# Side-chain swaps in a nanobody against a VRR-NUC domain protein

The target was a VRR-NUC domain protein from Bacillota.

Target sequence: MPRVKESEIEARLVRGVKALGGVAYKFVSPGNVGVPDRVVVLPGGRVIFVELKAEGGRLSPMQRQQLARLRRLGADACEVKSETGVARFLEECCNRLEGGDAQ

Starting nanobody, numbered sequentially rather than by an antibody scheme: QLQLQESGPGLVKPSETLSLTCTVSGGRINRALFIWGWIRQPPGKGLEWIGHIGHDGSTNYNPSLENRVTISVDTSKNQFSLKLSSVTAADTAVYYCARGFSFDEDPGSYKYRGQGTLVTVSS

Predicted complex (target, then binder):
């Protein structure tokens, strides 16, 4: 199967978050290199910063630094890699919304 | 891991109803993110989408089959099922159950599916 481009992975995240009743806004912070690509807001007010990567993609040093900073401040921030990563992320979001943290 | 397992009779007589069950383990079936579908592959042919059912019970069926197809869900058993009525030899195929995402634009392109079960329609 052909490799999925990052833009397609991002579109899947956006559509999947919308299906859960949330929104995935593009995140831009002028002058601040490496901020995550998206801010996901779910029903109930949960906010997650998401850095998207295609299969084979890697975090830049600045992206890694920004994710670490957000986490140190107590925010939810994560890397979501490939089509598989988006599926896992969406499933986890779905579990949280339904109050079931099933193992 | 998510696992889907088809079960049901491998031999069905013409004019009778083909009945299959998919048992889902490693994930809950009644989730808004997912749809649950049936596909089949007749001998020497490509995959054919039969239909799917969402968590809310809403169904979508292949128009060529829709007057003979019923897909249902049993959330207490974490199972969904297929009934295909008035079968003929043309319905002989390997049948697969599958999971898709409700937001996918191509509902017949399932990436998570069972091993498949051969159903032969023969007198």
């Amino acid at each position: 199967m052909p490799r999925v481009k990052e833009s397609e992975i991002e579109a899947r995240l956006v559509r999947g978050v919308k299906a859960l009743g949330g929104v995935a806004y593009k995140f831009v912070s002028p002058g601040n290199v490496g901020v995550p690509d998206r801010v996901v807001v779910l029903p109930g007010g949960r906010v997650i910063f998401v850095e998207l990567k295609a299969e084979g993609g890697r975090l830049s040093p600045m992206q890694r630094q920004q994710l670490a900073r957000l986490r140190r401040l107590g925010a939810d921030a994560c890397e979501v890699k490939s089509e598989t990563g988006v599926a896992r992320f969406l499933e986890e979001c779905c579990n949280r919304l339904e109050g079931g943290d099933a193992q | 891991q998510l696992q889907l397992q088809e079960s049901g009779p491998g031999l069905v007589k013409p004019s009778e109803t083909l009945s299959l069950t998919c048992t889902v383990s490693g994930g809950r079936i009644n989730r808004a993110l997912f749809i649950w579908g049936w596909i089949r592959q007749p001998p020497g042919k490509g995959l054919e989408w039969i239909g799917h059912i969402g968590h809310d019970g809403s169904t979508n069926y292949n128009p060529s089959l829709e007057n003979r197809v019923t897909i249902s869900v049993d959330t207490s058993k974490n199972q969904f099922s297929l009934k295909l009525s008035s079968v003929t030899a043309a319905d002989t195929a390997v049948y697969y159950c599958a999971r898709g995402f409700s937001f996918d634009e191509d509902p017949g392109s399932y990436k998570y599916r069972g091993q498949g079960t051969l159903v032969t329609v023969s007198s």

None of these binders was made or assayed, so every structure and binding effect is a prediction.

## 1. S109R

The first candidate, S109R, gave a predicted gain. In the binder's CDR3, S109 had made no lasting contact, whereas arginine formed a salt bridge with target E83. It also came near the positively charged target R12, but the new ion pair apparently outweighed that repulsion. This became the working design.

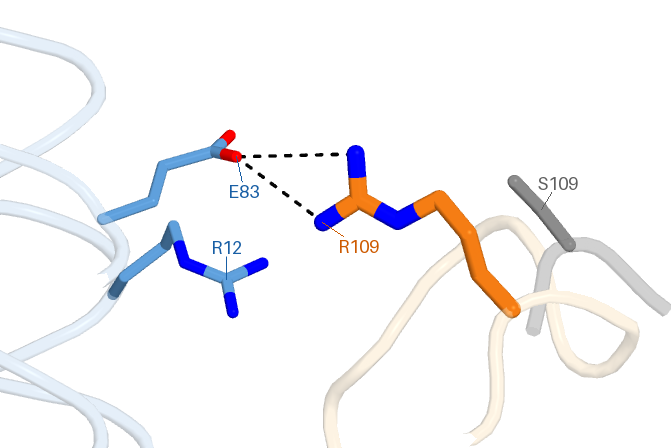
S109R beside target R12 and E83, with the old side chain in gray, the new one in orange and target residues in blue. Here and below, any dashes link polar atoms that lie close in one sampled model; the text follows the consensus of the predictions, so the two can differ.

## 2. L33I/Y112H

L33I/Y112H left the modelled interface about level and was not kept. In CDR1, isoleucine preserved leucine's contacts with target L20, L90 and C94 but lost G16. In CDR3, Y112 had leaned on and hydrogen-bonded to target E91, while histidine only grazed T84. The binder shifted, trading its R109 salt bridge to target E83 for one between its D104 and target R15. Such exchanges may have roughly cancelled.

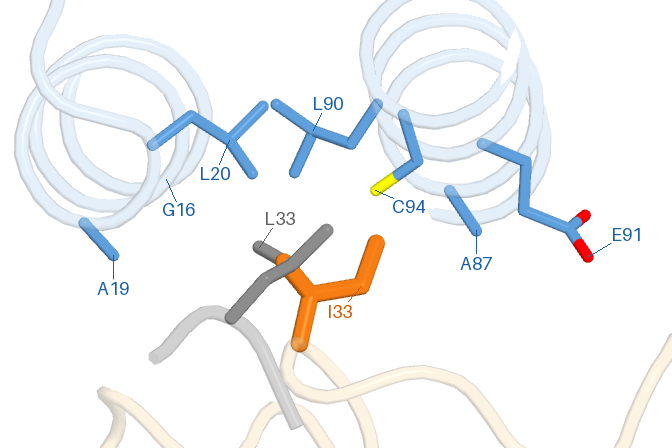
L33I among target G16, L20, L90 and C94.

## 3. F103I/K111M

With F103I/K111M, both in CDR3, the modelled interface deteriorated. F103 had rested against target R12, R15, G16 and L90. Isoleucine made a backbone hydrogen bond to R15 but no longer reached R12 or L90, and methionine gave up K111's light contact with target T84 and A87. Losing the broad aromatic face is a plausible cause, though neither swap was tried alone. Both were dropped.

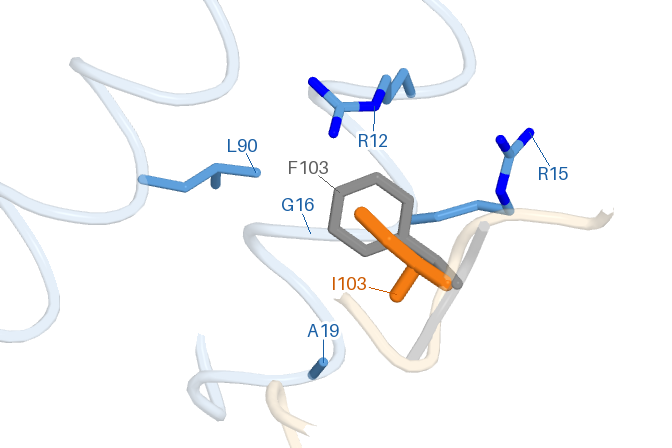
F103I with target R12, R15, G16 and L90.

## 4. G27Y/L33K

The CDR1 pair G27Y/L33K brought a large predicted loss and was discarded. The binder could no longer be placed reliably, leaving no new contacts to interpret. G27 had only brushed target E98, while L33 had occupied a largely nonpolar patch of target G16, L20, L90 and C94. Burying a charge there would probably be costly, although the tyrosine may also have contributed.

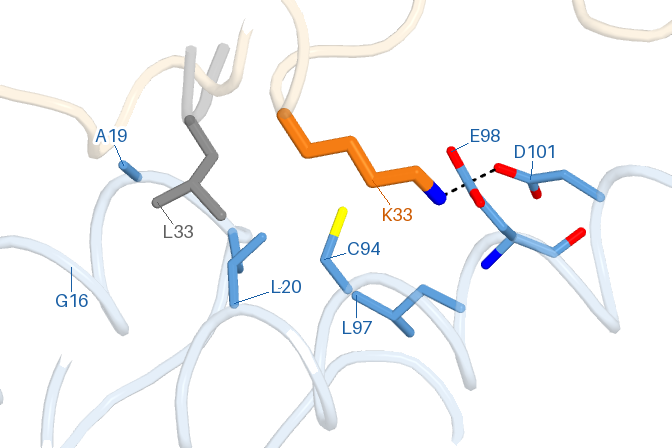
L33K near target A19, L20, C94 and E98.

## 5. F101L

On its own, F101L produced a predicted loss. The CDR3 phenylalanine had sat against target A87, and leucine lost that contact, managing only a glancing touch on target R12. An alanine leaves room on a helix surface for a flat ring, and the shorter, branched leucine seemed to fill that space less well. The working design kept F101.

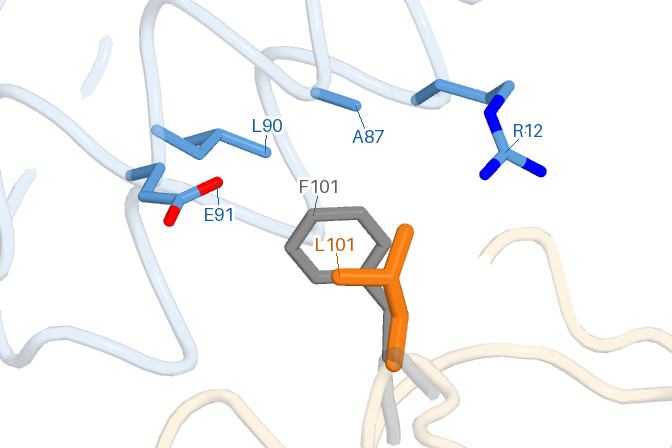
F101L with target R12, A87, L90 and E91.

## 6. L33V/K111H

L33V/K111H improved the modelled interface greatly. Of leucine's partners on the target, valine retained only L20, while histidine settled against target E83 and A87, where lysine had merely skimmed T84 and A87. Binder F34 also gained target A87, and binder F101 gained target R12 and V86.

The shorter side chains may have let these aromatic rings seat more closely, but the credit cannot be divided between the swaps. Both entered the working design.

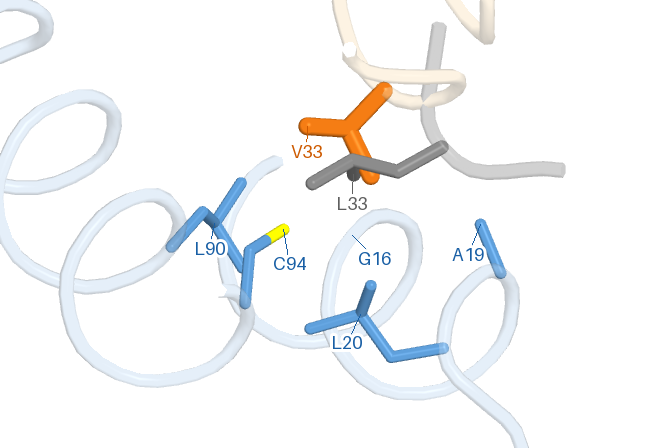
L33V facing target G16, L20, L90 and C94.

## 7. R31N/D104Y

A large predicted loss followed R31N/D104Y, and neither swap was retained. In CDR1, R31 had lain along target C94 and E98, hydrogen-bonding to N95 and pairing its charge with E98. In CDR3, D104 had formed a salt bridge with target R12. The candidate had no dependable binding orientation, perhaps because both loops lost a charged anchor at once.

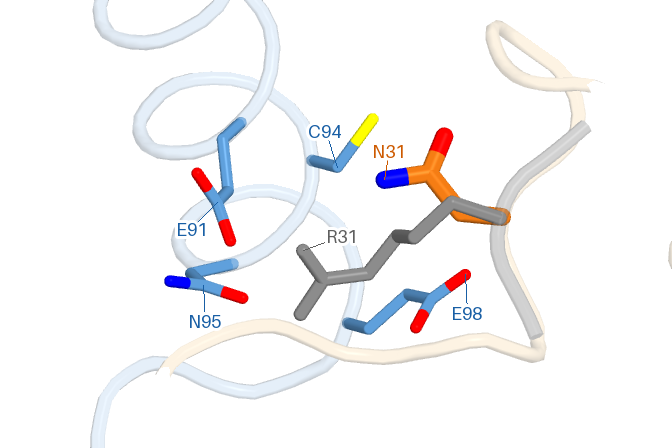
R31N alongside target E91, C94, N95 and E98.

## 8. H55Y/F101L

The modelled interface deteriorated sharply with H55Y/F101L, which was set aside. By now, binder F101 contacted target R12, E83, V86, A87 and L90, and leucine held on to just R12 and A87. Position 55, in CDR2, had no consistent target contact as either histidine or tyrosine. The reduced packing at 101 probably mattered, while the contacts reveal no role for H55Y.

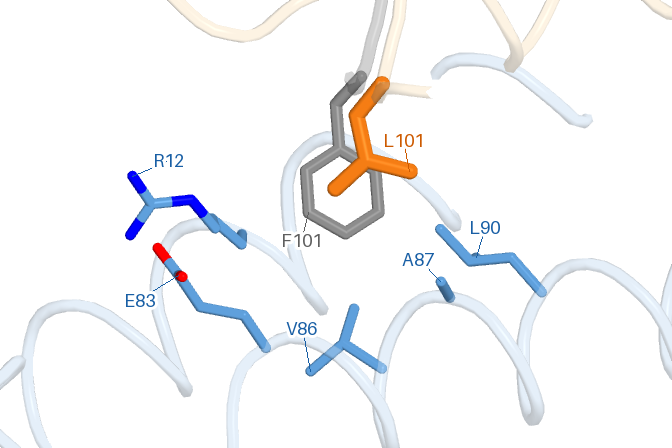
F101L amid target R12, E83, V86, A87 and L90.

## 9. F101L/E105D

Combining F101L with E105D gave a predicted loss, leaving the working design unchanged. Leucine again lost target E83, V86 and L90. Farther along CDR3, E105 had lacked a regular partner, and aspartate made only marginal contact with target R15. Together with the earlier single swap, this suggested that hydrophobicity alone was insufficient at 101 and that the ring's size and shape counted.

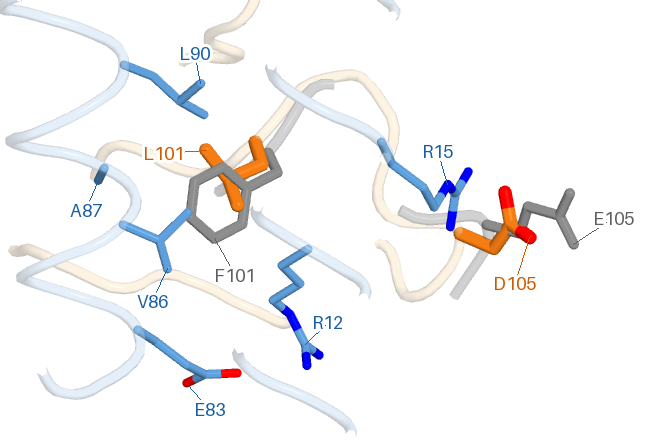
F101L/E105D with target R12, R15, E83, V86, A87 and L90.

## 10. R31Y

R31Y made little predicted difference, so arginine stayed. Tyrosine gave up the salt bridge with target E98 but still lay against C94 and E98, kept the hydrogen bond to N95 and added packing with E91. A positive charge therefore seemed dispensable at binder position 31, provided the side chain could stretch along the helix and offer a polar tip.

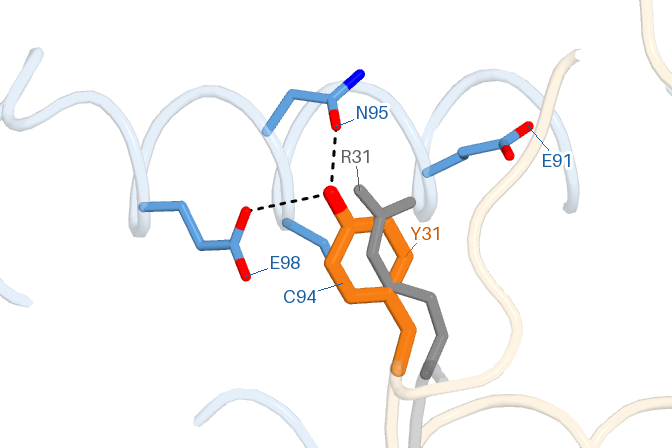
R31Y next to target E91, C94, N95 and E98.

## 11. Y112F

The modelled interface was essentially unchanged by Y112F, and the swap was not adopted. In this working design, Y112 only skimmed target T84, and phenylalanine made a similarly faint contact with target M1. With no hydrogen bond to the target at this stage, the tyrosine hydroxyl apparently contributed little.

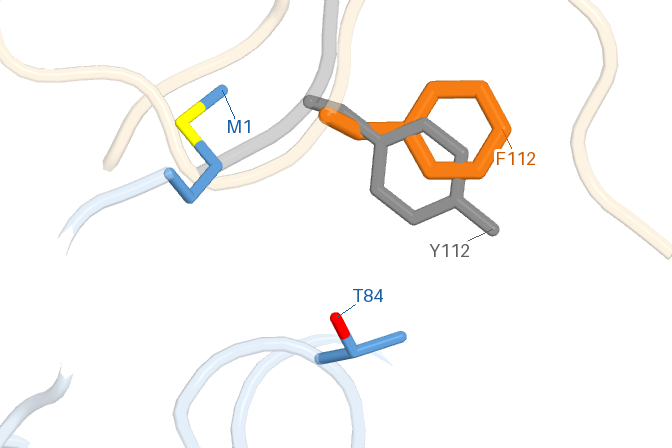
Y112F with target M1 and T84.

## 12. G27E/R31S

G27E/R31S resulted in a large predicted loss and was rejected. G27 had lightly touched target E91, and glutamate pressed against it, bringing two negative charges together. Serine at 31 retained only a trace of contact with target C94, losing the hydrogen bond to N95 and the salt bridge with E98. Either repulsion or lost reach could explain this candidate taken alone.

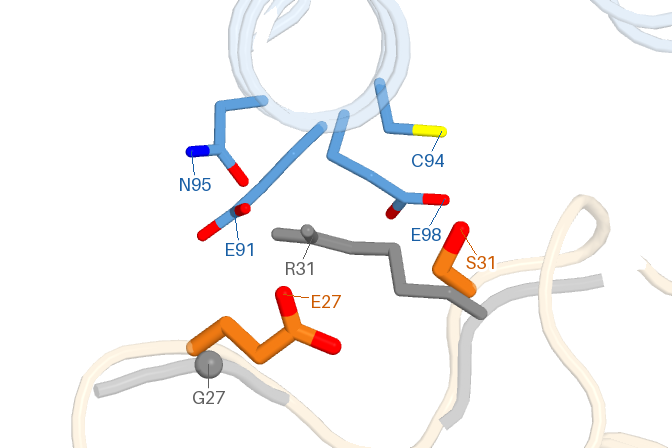
G27E/R31S near target E91, C94, N95 and E98.

## 13. G27E/R28Y

With G27E/R28Y, the modelled interface held about steady, and the working design stayed as it was. Binder E27 again sat against target E91, while tyrosine at CDR1 position 28 lost arginine's salt bridge to target E98 without finding another partner. That bridge thus looked expendable. Since G27E was tolerated here, R31S became the likelier source of the previous loss.

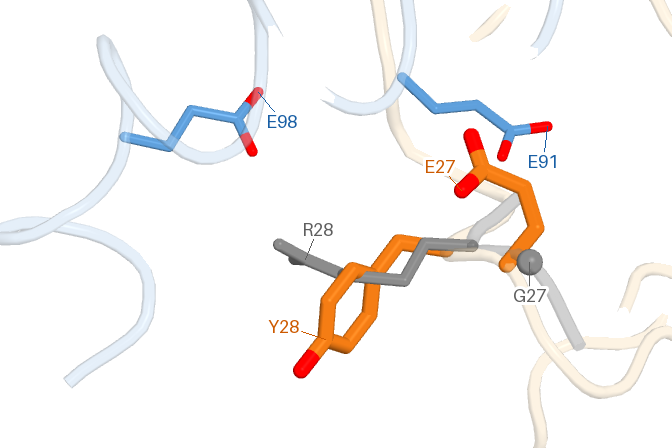
G27E/R28Y beside target E91 and E98.

## 14. F34I/R99H

F34I/R99H made the modelled interface deteriorate severely and was not carried forward. In CDR1, F34 had covered target A87 and E91, and in CDR3, R99 had formed a salt bridge with that same glutamate. No trustworthy placement emerged for the candidate. Isoleucine lacks the ring, and histidine is shorter than arginine and mostly neutral, so either could have undermined the grip around target E91.

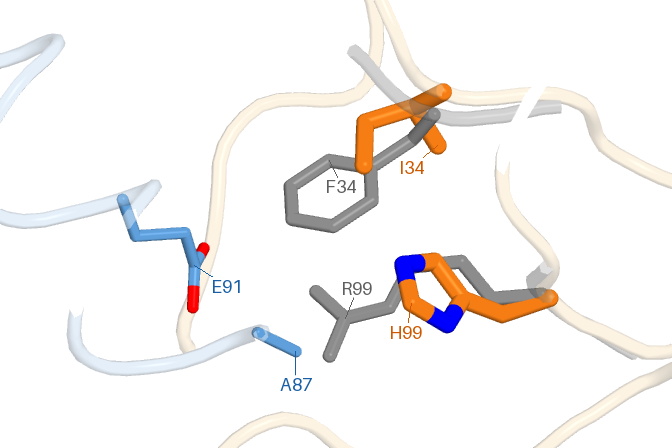
F34I/R99H superimposed on the earlier design's pose, with target A87 and E91.

## 15. G27S/A32I

G27S/A32I yielded a predicted gain. Where glycine had scarcely met target E91, serine hydrogen-bonded to it, a natural role for a small, neutral donor beside a carboxylate. Also in CDR1, A32 had made no persistent contact, while isoleucine just reached target A19 and L20. Its binder neighbour V33 gained target L90. Both the polar and the nonpolar additions may have helped, and the pair joined the working design.

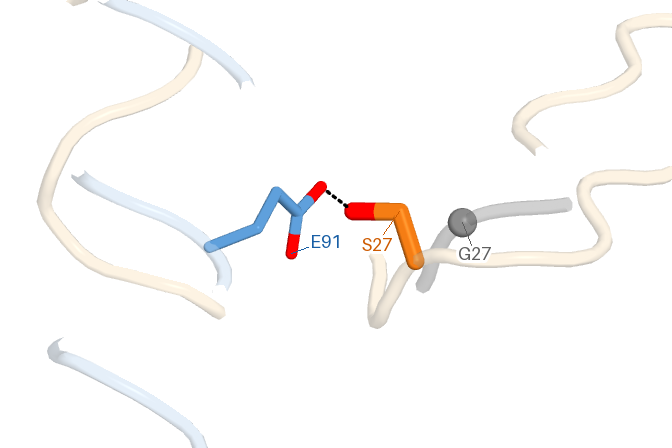
G27S beside target E91.

## 16. F34Y/R109K

The outcome of F34Y/R109K was a large predicted loss, and both swaps were dropped. Tyrosine replaced F34's packing against target A87 and E91 with hydrogen bonds to the A87 backbone and to E91. Lysine lost R109's salt bridge to target E83 and its packing against R12, yet remained near R12's positive charge. Binder R99 also lost its bridge to target E91.

The new hydrogen bonds apparently could not repay these losses, although the share due to each conservative swap is unknown.

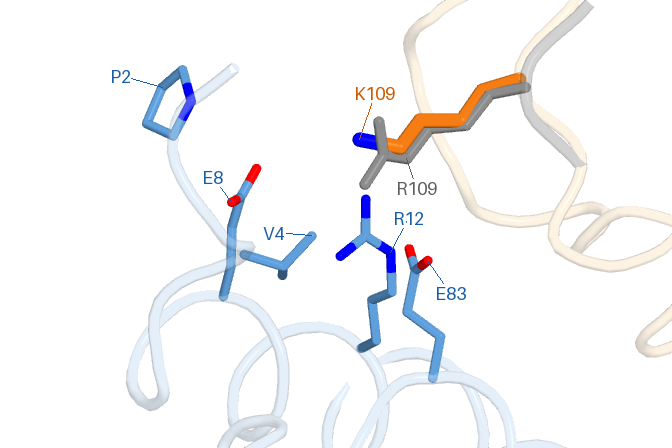
R109K with target V4, E8, R12 and E83.

## 17. V33F/R109N

Under V33F/R109N the modelled interface deteriorated, so the working design stood. Phenylalanine kept valine's contacts with target L20 and L90 and extended to E91 and C94. Asparagine, however, only grazed target R12 and lost the salt bridge to E83. That bridge may have been worth more than the added packing, or the extra bulk at 33 may itself have been unhelpful.

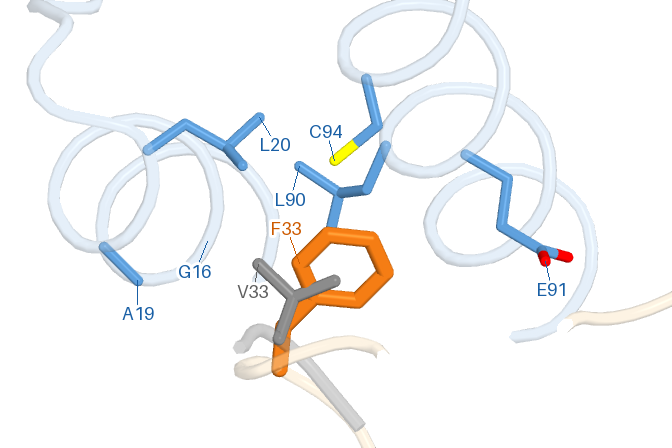
V33F among target L20, L90, E91 and C94.

## 18. F101R

F101R led to a large predicted loss and was not kept. Phenylalanine had nestled among target R12, E83, V86, A87 and L90. With arginine, the binder adopted a different orientation, and the new side chain lay against target E91 and C94, forming a salt bridge with E91. A charged group presumably suited the ring's site poorly, and the ion pair did not compensate.

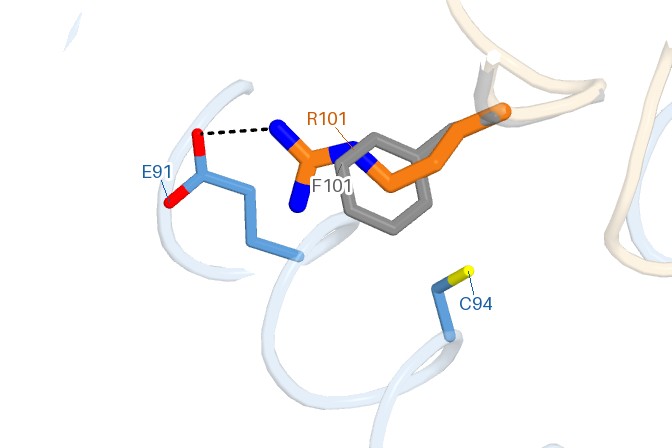
F101R with target E91 and C94, the previous binder superimposed on the new pose.

## The best design and what the target wants

The best design in the series was candidate 15, carrying G27S/A32I/L33V/S109R/K111H. Its interface was modelled with confidence and represented a large predicted gain over the start.

Final sequence: QLQLQESGPGLVKPSETLSLTCTVSGSRINRIVFIWGWIRQPPGKGLEWIGHIGHDGSTNYNPSLENRVTISVDTSKNQFSLKLSSVTAADTAVYYCARGFSFDEDPGRYHYRGQGTLVTVSS

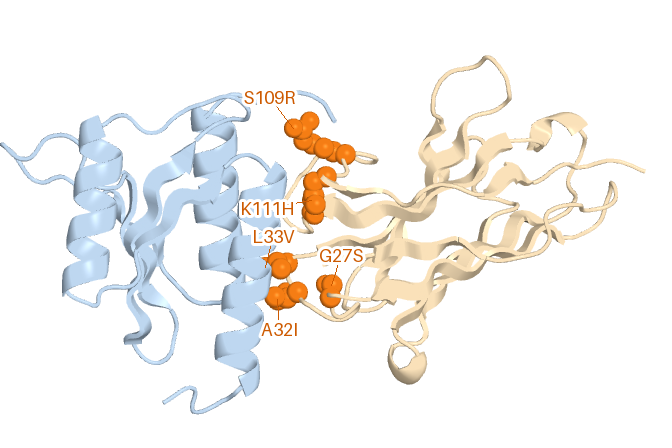
The whole final complex, with the target in pale blue, the binder in pale orange and side chains that differ from the start as orange spheres.

The predictions favored aromatic packing against the target's helices. The clearest case was binder F101, set among target R12, E83, V86, A87 and L90, where leucine and arginine each did worse alone. Binder F34, over target A87 and E91, and binder F103, against target R12, R15, G16 and L90, also looked worth keeping, though that evidence came from paired swaps.

Around these rings, the predictions favored complementary charges and hydrogen bonds. Binder R109 paired with target E83, binder R99 with target E91, and binder D104 with target R12 and R15, but only R109's benefit was isolated. Binder position 31 suited a long side chain with a polar tip, arginine or tyrosine, reaching target C94, N95 and E98. The favored pairs of swaps also supplied a small donor at 27 for target E91, compact nonpolar valine at 33 for target L20 and L90, isoleucine beside it at 32, and histidine at 111 against target A87. Binder positions 28 and 112 appeared more forgiving.

On these predictions, the things to avoid are a positive charge at binder position 101 and probably 33, short side chains at 31, replacing the central phenylalanines, and giving up the salt bridges made by R99, D104 and R109.